# Design review: a minibinder against aldoketomutase

The target is aldoketomutase from a Rhodospirillaceae bacterium, possibly a single domain of it: MTKARITHIQLKVESMHRTADFYKSIFGFKELERRRTRDDHSTAHLTDGVIDLACTQYDDENSTEAQAHGPGFKIGHFGIEVEDVEATMARLKEYGCTIISPPGQVPVKFYFPDGGGMAEIAPIGAFKRPRTGKFKNLDKS

The starting design is a 94-residue minibinder: MSFLEWLSQFSKEEQLEILESMSAEEFAELMMEQIKEYGISASDLTKQYYRLREAIMGYNFNVEDEEFDFSGFSEEEKKDLFEFQYEMLIELLQ

The two are predicted to dock like this:
Amino acid sequence: MTKARITHIQLKVESMHRTADFYKSIFGFKELERRRTRDDHSTAHLTDGVIDLACTQYDDENSTEAQAHGPGFKIGHFGIEVEDVEATMARLKEYGCTIISPPGQVPVKFYFPDGGGMAEIAPIGAFKRPRTGKFKNLDKS
Amino acid sequence: MSFLEWLSQFSKEEQLEILESMSAEEFAELMMEQIKEYGISASDLTKQYYRLREAIMGYNFNVEDEEFDFSGFSEEEKKDLFEFQYEMLIELLQ
């Protein structure tokens, strides 16, 4: 019943700057935000006008998030916008997923069953995808 | 106080009316003026933007543990970012 969309993709990368420069120069993606999460990682958020592409450089492999993705550099996880975060969290728990994020915080990070990889959910509008004419949002009417 | 701090004092309906009275470009120019004339960093403006989003959406984005880095962003790139922030606020208030 609830509509959900992948609107965020995270790349686990060796160099945030090098990877961000690659997508900007080859494909013309726009960098919308650059942030540092203390003691864990740095991220450049790019967009193609449709999704939030995060280029994340972990400080090292001791990061719990880095470990959830496995060793090396790769596509790390997806972020999914949902209409009802609380209802979706409840369904994730019933399925056997582990909610990582503190109550009330978004994006809500979770582990798949069996301790494998991770993904995120968030309310509609939470991820960094554009809505302007320069970065046209396909959902805009 | 900054424009966004001033804006946060109003109801969501009033915030939308105020923002709809300007364009994304006018908002971006106002943010650039806040940097140039009042010495407010782009990082602080972005934190204010997230605090306003938290109030509108009722969620915590965990900005307390983060820093925003604008080194290397051109004036045009900062304007694009602020136009993006404007569009996000409009979407959330509708």
């Amino acid at each position: 019943m609830t509509k959900a969309r992948i609107t965020h993709i995270q790349l686990k990368v060796e160099s945030m700057h090098r990877t961000a420069d690659f997508y900007k120069s080859i494909f013309g993606f726009k960098e919308l935000e650059r942030r540092r999460t203390r003691d864990d990682h740095s991220t450049a958020h790019l967009t193609d006008g449709v999704i939030d592409l995060a280029c994340t450089q972990y400080d090292d492999e001791n990061s719990t998030e880095a470990q959830a993705h496995g060793p090396g550099f790769k596509i790390g996880h997806f972020g999914i916008e949902v209409e009802d975060v609380e209802a979706t969290m409840a369904r994730l728990k019933e399925y056997g997923c582990t909610i990582i994020s503190p109550p009330g915080q978004v994006p809500v990070k979770f582990y798949f069953p069996d301790g494998g990889g991770m993904a995120e959910i968030a309310p509609i509008g939470a991820f960094k995808r554009p809505r302007t004419g320069k970065f046209k949002n396909l959902d805009k009417s | 106080m900054s424009f966004l701090e001033w804006l946060s004092q109003f109801s969501k309906e009033e915030q939308l009316e105020i923002l709809e009275s300007m364009s994304a470009e006018e908002f971006a120019e106002l943010m650039m003026e806040q940097i140039k004339e009042y010495g407010i960093s782009a990082s602080d403006l972005t934190k204010q933007y997230y605090r306003l989003r938290e109030a509108i959406m009722g969620y915590n984005f965990n900005v307390e543990d983060e820093e925003f880095d604008f080194s290397g962003f051109s004036e045009e790139e900062k304007k694009d970012l602020f136009e993006f922030q404007y569009e996000m606020l409009i979407e959330l208030l509708q």

The site has three main parts. A target strand spanning E31 to T37 pairs with a short strand of the binder. A patch around target G104, Q105, V106 and P123 meets a binder loop. The target's stretch from G125 to F135, rich in lysine and arginine, faces the binder's fourth and fifth helices. All structures and outcomes here come from computation, not from experiment.

## N60Y and F61K

Provided N60Y and F61K are present, the binder's hold on the target is predicted to loosen. Binder Y60 keeps the backbone hydrogen bonds to target G104 and V106. At position 61, however, a phenylalanine lying against target V106 and A126 becomes a lysine near target R35 and K128. Lost nonpolar contact and repulsion between positive charges are plausible causes, though Y60 may contribute. The starting design stays.

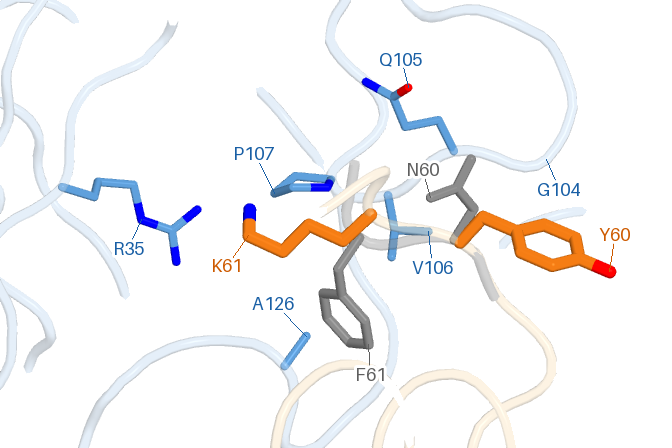
N60Y and F61K near target R35, G104, V106 and A126, with old side chains in gray, new ones in orange and target residues in blue. Only one of the repeated predictions is pictured each time, with dashes for its possible hydrogen bonds; only those that persist from model to model count as bonds in the text.

## N60D and E83D

Given N60D and E83D, the variant is expected to bind about as well as the best design so far. Binder D60, similar in shape to asparagine, preserves the backbone bonds and touches target Q105. The shorter D83 still contacts target K134 but loses the salt bridge, which suggests that this pairing is dispensable. Neither mutation is kept.

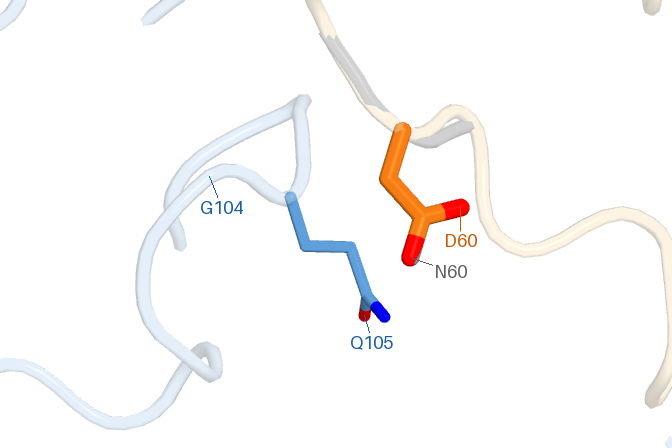
N60D beside target G104 and Q105.

## Y50F and N60D

The prediction for Y50F with N60D is much weaker binding. The binder's Y50 hydrogen-bonds to target E33, R35 and K128. Phenylalanine sits among the same residues but has no hydroxyl to offer their charged groups. Since N60D was tolerated in the previous design, the missing hydroxyl is the likelier cause, and the pair is dropped.

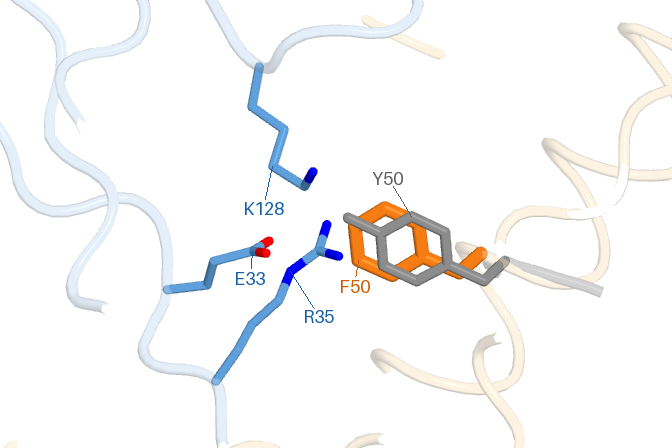
Y50F among target E33, R35 and K128.

## R53F and N62D

For R53F with N62D, modelled binding to the target is lower. Binder R53 donates hydrogen bonds to the backbone of target G125 and A126, whereas F53 cannot donate and only grazes G125. Binder D62 rests against target Q105 as the asparagine did. The lost hydrogen bonds probably matter more, although the mutations are not tested apart. The starting design remains the best so far.

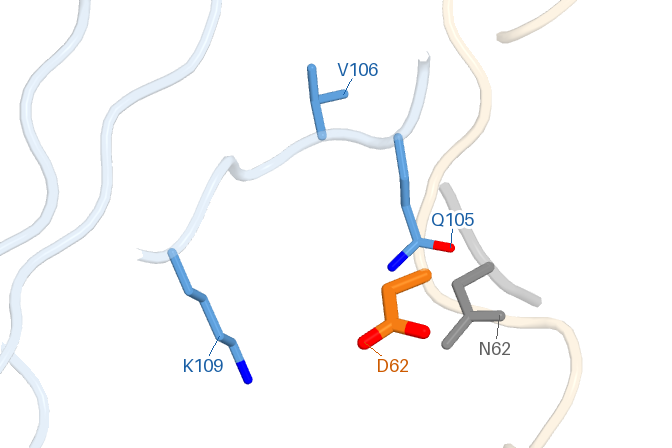
N62D near target Q105, V106 and K109.

## N60Q and F68Y

With N60Q and F68Y in place, the binder's grip is expected to weaken. Binder Q60 retains the backbone bonds and reaches target Q105, while Y68 lies against target E33 and R35 just as F68 did. Nearby, binder Y50 loses its hydrogen bond to R35. That may contribute, but the contacts do not show which mutation is responsible. Both are set aside.

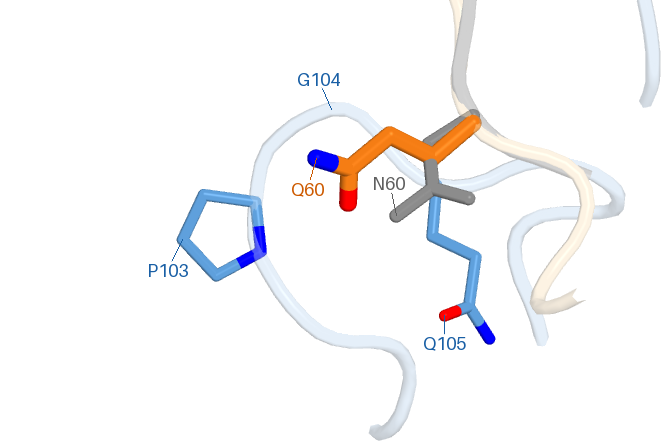
N60Q beside target P103, G104 and Q105.

## N60G and F68Y

Given N60G and F68Y, predicted binding falls far short of the best design so far. The binder cannot be placed reliably on the target, so there are no new contacts to read. This design differs from the previous one only at binder position 60, which points to glycine for the further drop. Its flexibility may unsettle the loop that bonds to target G104 and V106. The pair is discarded.

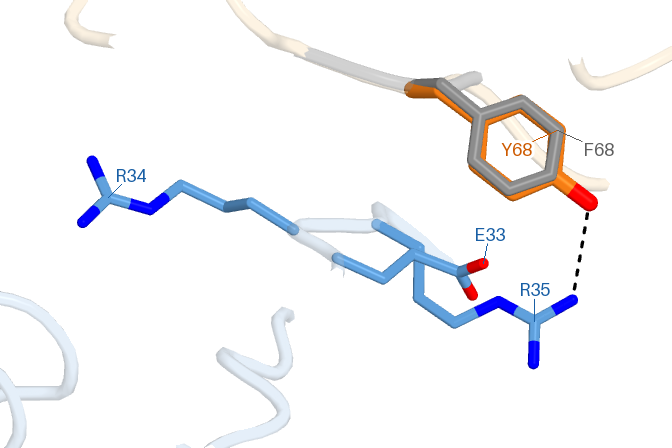
F68Y by target E33, R34 and R35.

## E67G and E77R

E67G with E77R draws a prediction of weaker binding. Binder G67 keeps the backbone pairing with target R36, though glycine generally makes a strand less stable. Binder E77 forms a salt bridge with target K24; R77 pairs with target E31 instead, but brings positive charge close to target K24 and R34. Either change could explain the decline, and neither is carried forward.

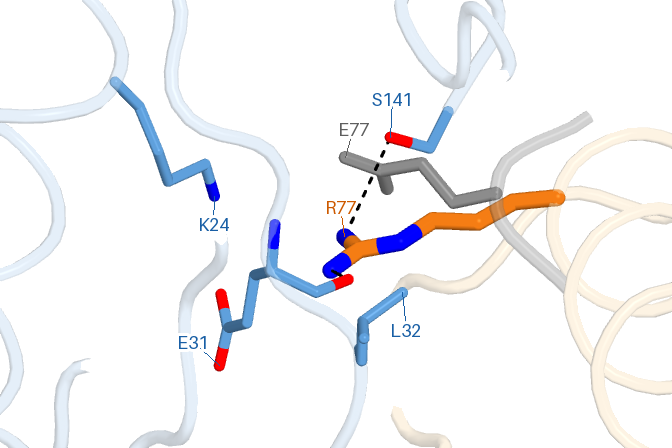
E77R near target K24, E31 and L32.

## Y59Q and D69G

For Y59Q with D69G, computed binding is far lower. No dependable model of the complex emerges. In the starting design, binder Y59 covers the nonpolar target residues V85, V106 and P123, and binder D69 pairs with the backbone of target R34. Glutamine is a poor substitute for a ring on such a patch, and glycine may loosen the end of the strand, but their effects cannot be separated. The starting design still leads.

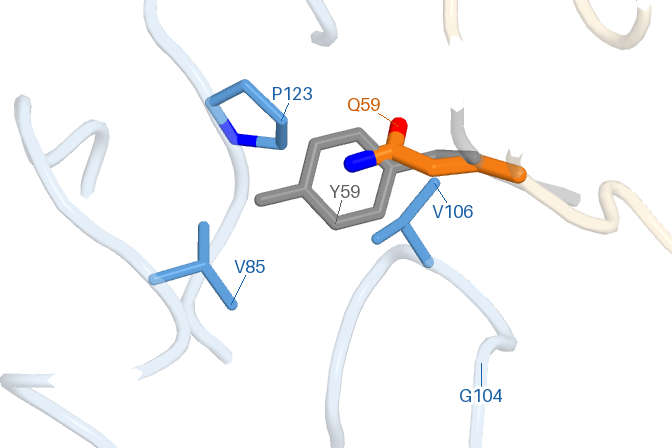
Y59Q at target V85, V106 and P123.

## R53K and E66I

Provided R53K and E66I are present, the binder's hold is predicted to tighten. Binder K53 still donates a hydrogen bond to the backbone of target G125, though not to A126. At binder position 66, isoleucine gives up a salt bridge with target R35 and lies against both R35 and T37. Its branched side chain suits a strand and can cover the nonpolar stem of an arginine, which may outweigh the lost charge pair. Neither mutation can be credited alone. Both are carried forward in the new best design so far.

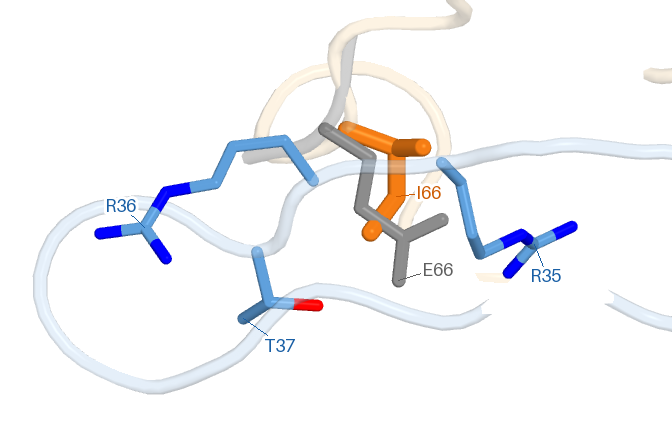
E66I against target R35, R36 and T37.

## F68Y and I90V

Given F68Y and I90V, the variant is expected to roughly match the best design so far. Binder Y68 again contacts target E33 and R35, and binder position 90 has no consistent contact with either side chain. Tyrosine at 68 therefore seems tolerable here, which shifts suspicion for the earlier losses toward the mutations at position 60. Neither change is adopted.

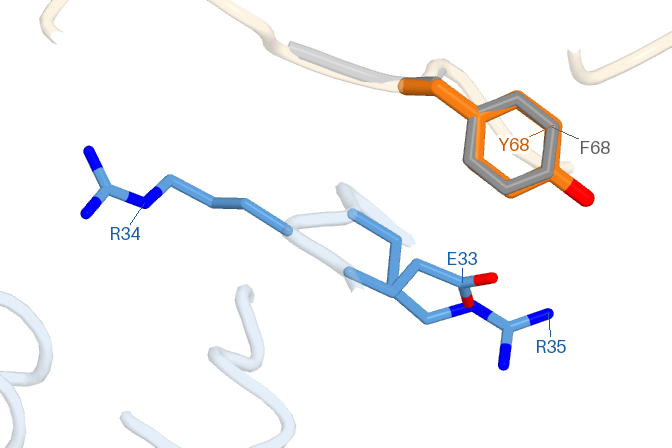
F68Y alongside target E33, R34 and R35.

## F70D and F84W

For F70D with F84W, the prediction is no real difference in binding. Binder F70 only brushes target L32, E33 and R34, so there is little to lose when D70 makes no lasting contact. Binder W84 sits against target L32, K128 and P130 much like the phenylalanine, and hydrogen-bonds to the backbone of R129. The larger ring appears to fit, but the pair brings no gain and is not kept.

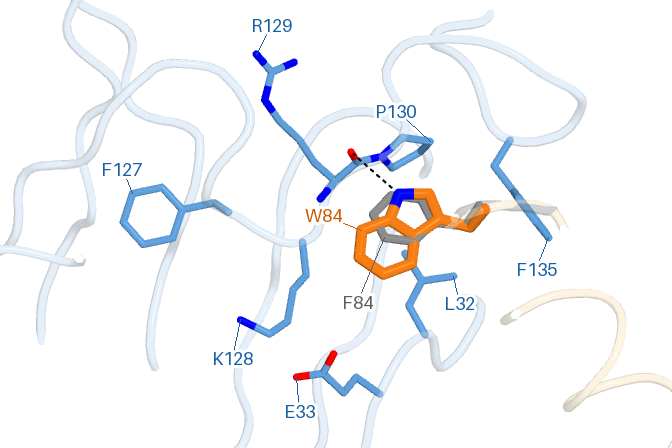
F84W among target L32, K128, R129, P130 and F135.

## D65N and E91D

For D65N with E91D, modelled binding to the target is higher. Binder D65 makes only glancing contact with target R36, T37 and R38. N65 forms a backbone-to-backbone hydrogen bond with R38 and bonds to it through a side chain as well, apparently extending the strand pairing. Binder D91 keeps the contact and salt bridge with target R131 that E91 has in the best design so far. The contacts suggest N65 as the source of the gain, without isolating it. Both mutations join R53K and E66I.

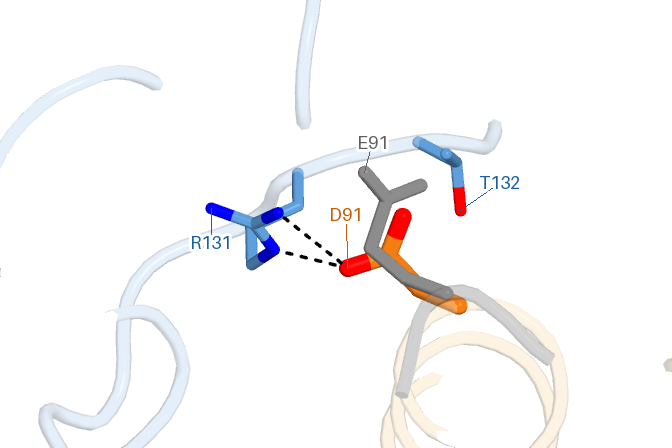
E91D beside target R131 and T132.

## F61W and E83M

Once F61W and E83M are present, the predicted hold loosens sharply. Binder W61 still touches target V106 and A126, but the hydrogen bond from binder K53 to target G125 disappears, perhaps because the bulkier ring shifts the fit. Binder M83 loses contact with target K134, and binder D80 loses its salt bridge to that lysine too. E83D gave up a bridge without evident cost, so crowding or the wider loss of charge pairing is a likelier explanation. The pair is dropped.

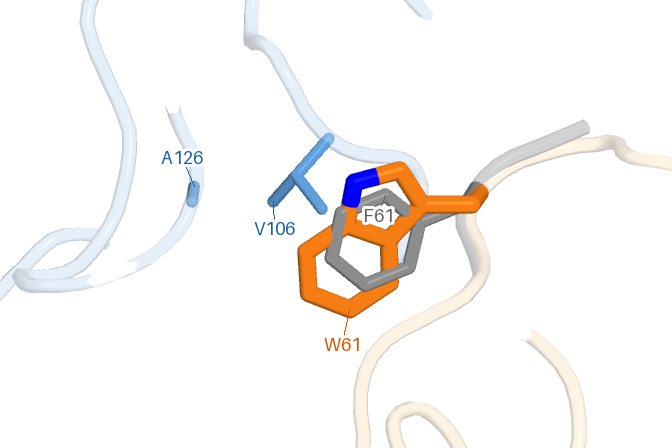
F61W against target V106 and A126.

## N60S and F84W

Given N60S and F84W, the variant is expected to bind on a par with the best design so far. Binder S60 preserves the backbone bonds to target G104 and V106, so a small polar residue seems sufficient. Binder W84 stays against target L32, K128 and F135 while losing touch with R129 and P130. Tryptophan again shows no advantage, and neither mutation is retained.

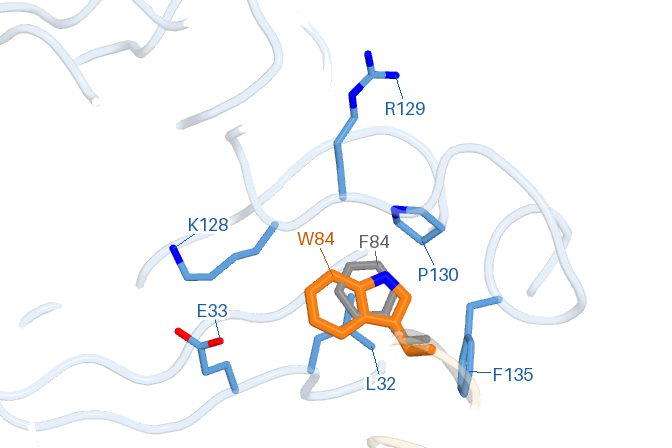
F84W near target L32, K128, R129, P130 and F135.

## M57F and D80E

The computed verdict on M57F with D80E is little change in binding. Binder F57 covers target P123, G125 and A126 as methionine does. Binder E80 stays against target F135 but trades its salt bridge with K134 for one with target K30. Binder K53 loses its bond to G125, while binder N60 gains one to target G104. These exchanges may cancel out, and the best design so far stands.

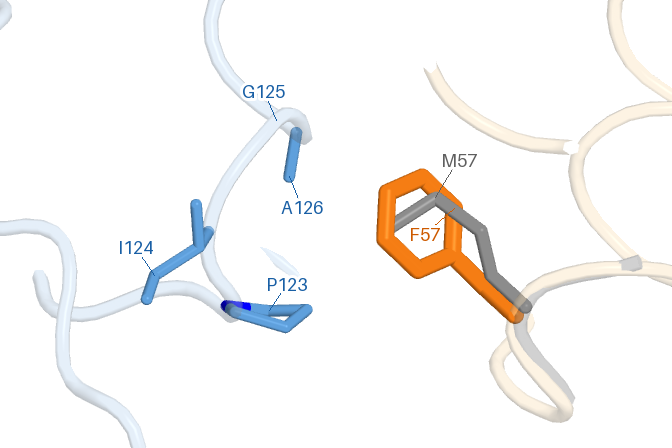
M57F over target P123, G125 and A126.

## L45Q and N60G

For L45Q with N60G, predicted binding is much lower. The model finds no trustworthy placement for the binder. Binder position 45 has no consistent target contact beforehand, though replacing a helix leucine with glutamine could disturb the fold. Both designs carrying G60 lose a defined pose, which strengthens the inference that this loop needs more restraint than glycine gives. Both mutations are discarded.

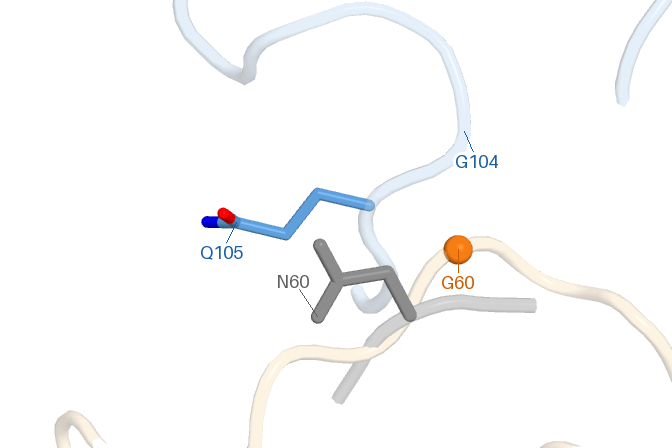
N60G by target G104 and Q105, with the variant laid onto the earlier design's pose.

## F61L and I66V

Provided F61L and I66V are present, the binder's hold is expected to stay about the same. Binder L61 only skims target V106 and no longer reaches A126. Binder V66 keeps contact with target R35 but not T37. Smaller nonpolar residues seem acceptable at both positions, so the earlier F61K result may owe more to charge, or to N60Y, than to the missing ring. Neither is adopted.

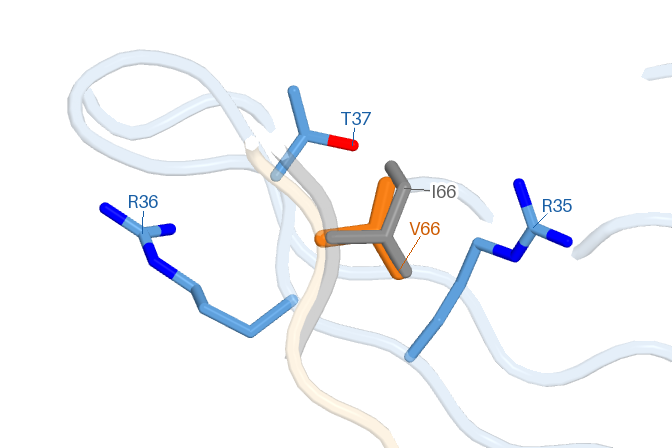
I66V beside target R35, R36 and T37.

## The best design and what the target wants

The best design overall carries R53K, D65N, E66I and E91D. It is predicted to bind far better than the starting design, and its interface is modelled with confidence.

Its sequence is: MSFLEWLSQFSKEEQLEILESMSAEEFAELMMEQIKEYGISASDLTKQYYRLKEAIMGYNFNVENIEFDFSGFSEEEKKDLFEFQYEMLIDLLQ

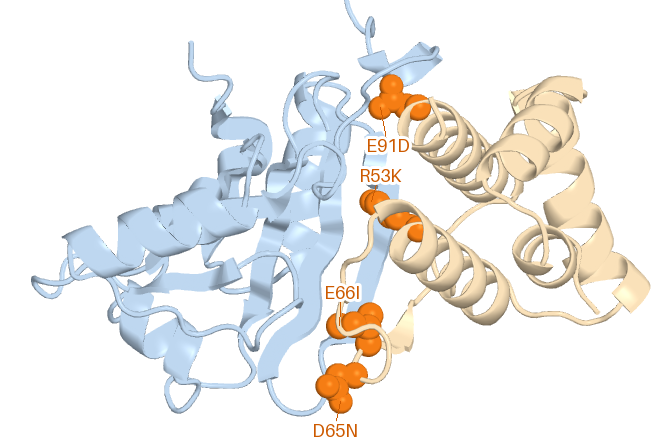
The whole final complex, with the target in pale blue, the binder in pale orange and side chains that differ from the start as orange spheres.

Because the mutations come in pairs, preferences at single positions are inferences. Along the target's strand, the predictions favor backbone pairing from binder positions 65, 67 and 69 to target R38, R36 and R34. Asparagine suits 65, a branched nonpolar residue suits 66, and phenylalanine or tyrosine can serve at 68. Next to these, binder Y50 appears to need its hydroxyl for target E33 and R35.

Around target V106 and P123, the predictions favor nonpolar cover from the binder: tyrosine at 59, methionine or phenylalanine at 57, and phenylalanine or leucine at 61. Position 60 bonds through its backbone and accepts asparagine, aspartate or serine. Position 53 does best with a lysine or arginine able to reach the backbone of target G125.

On the binder's last helix, the modelled interface favors an aromatic residue at 84, against target L32 and K128, and acidic residues at 77, 80, 83 and 91, facing target K24, K134 and R131.

The predictions argue against glycine in the binder's contact loop and strand, above all at 60. They also disfavor removing the hydrogen-bonding groups at 50 and 53, and placing positive charge at 61 or 77 near the target's lysines and arginines. Glutamine at 59, tryptophan at 61 and methionine at 83 appear only in designs with large predicted losses and deserve caution.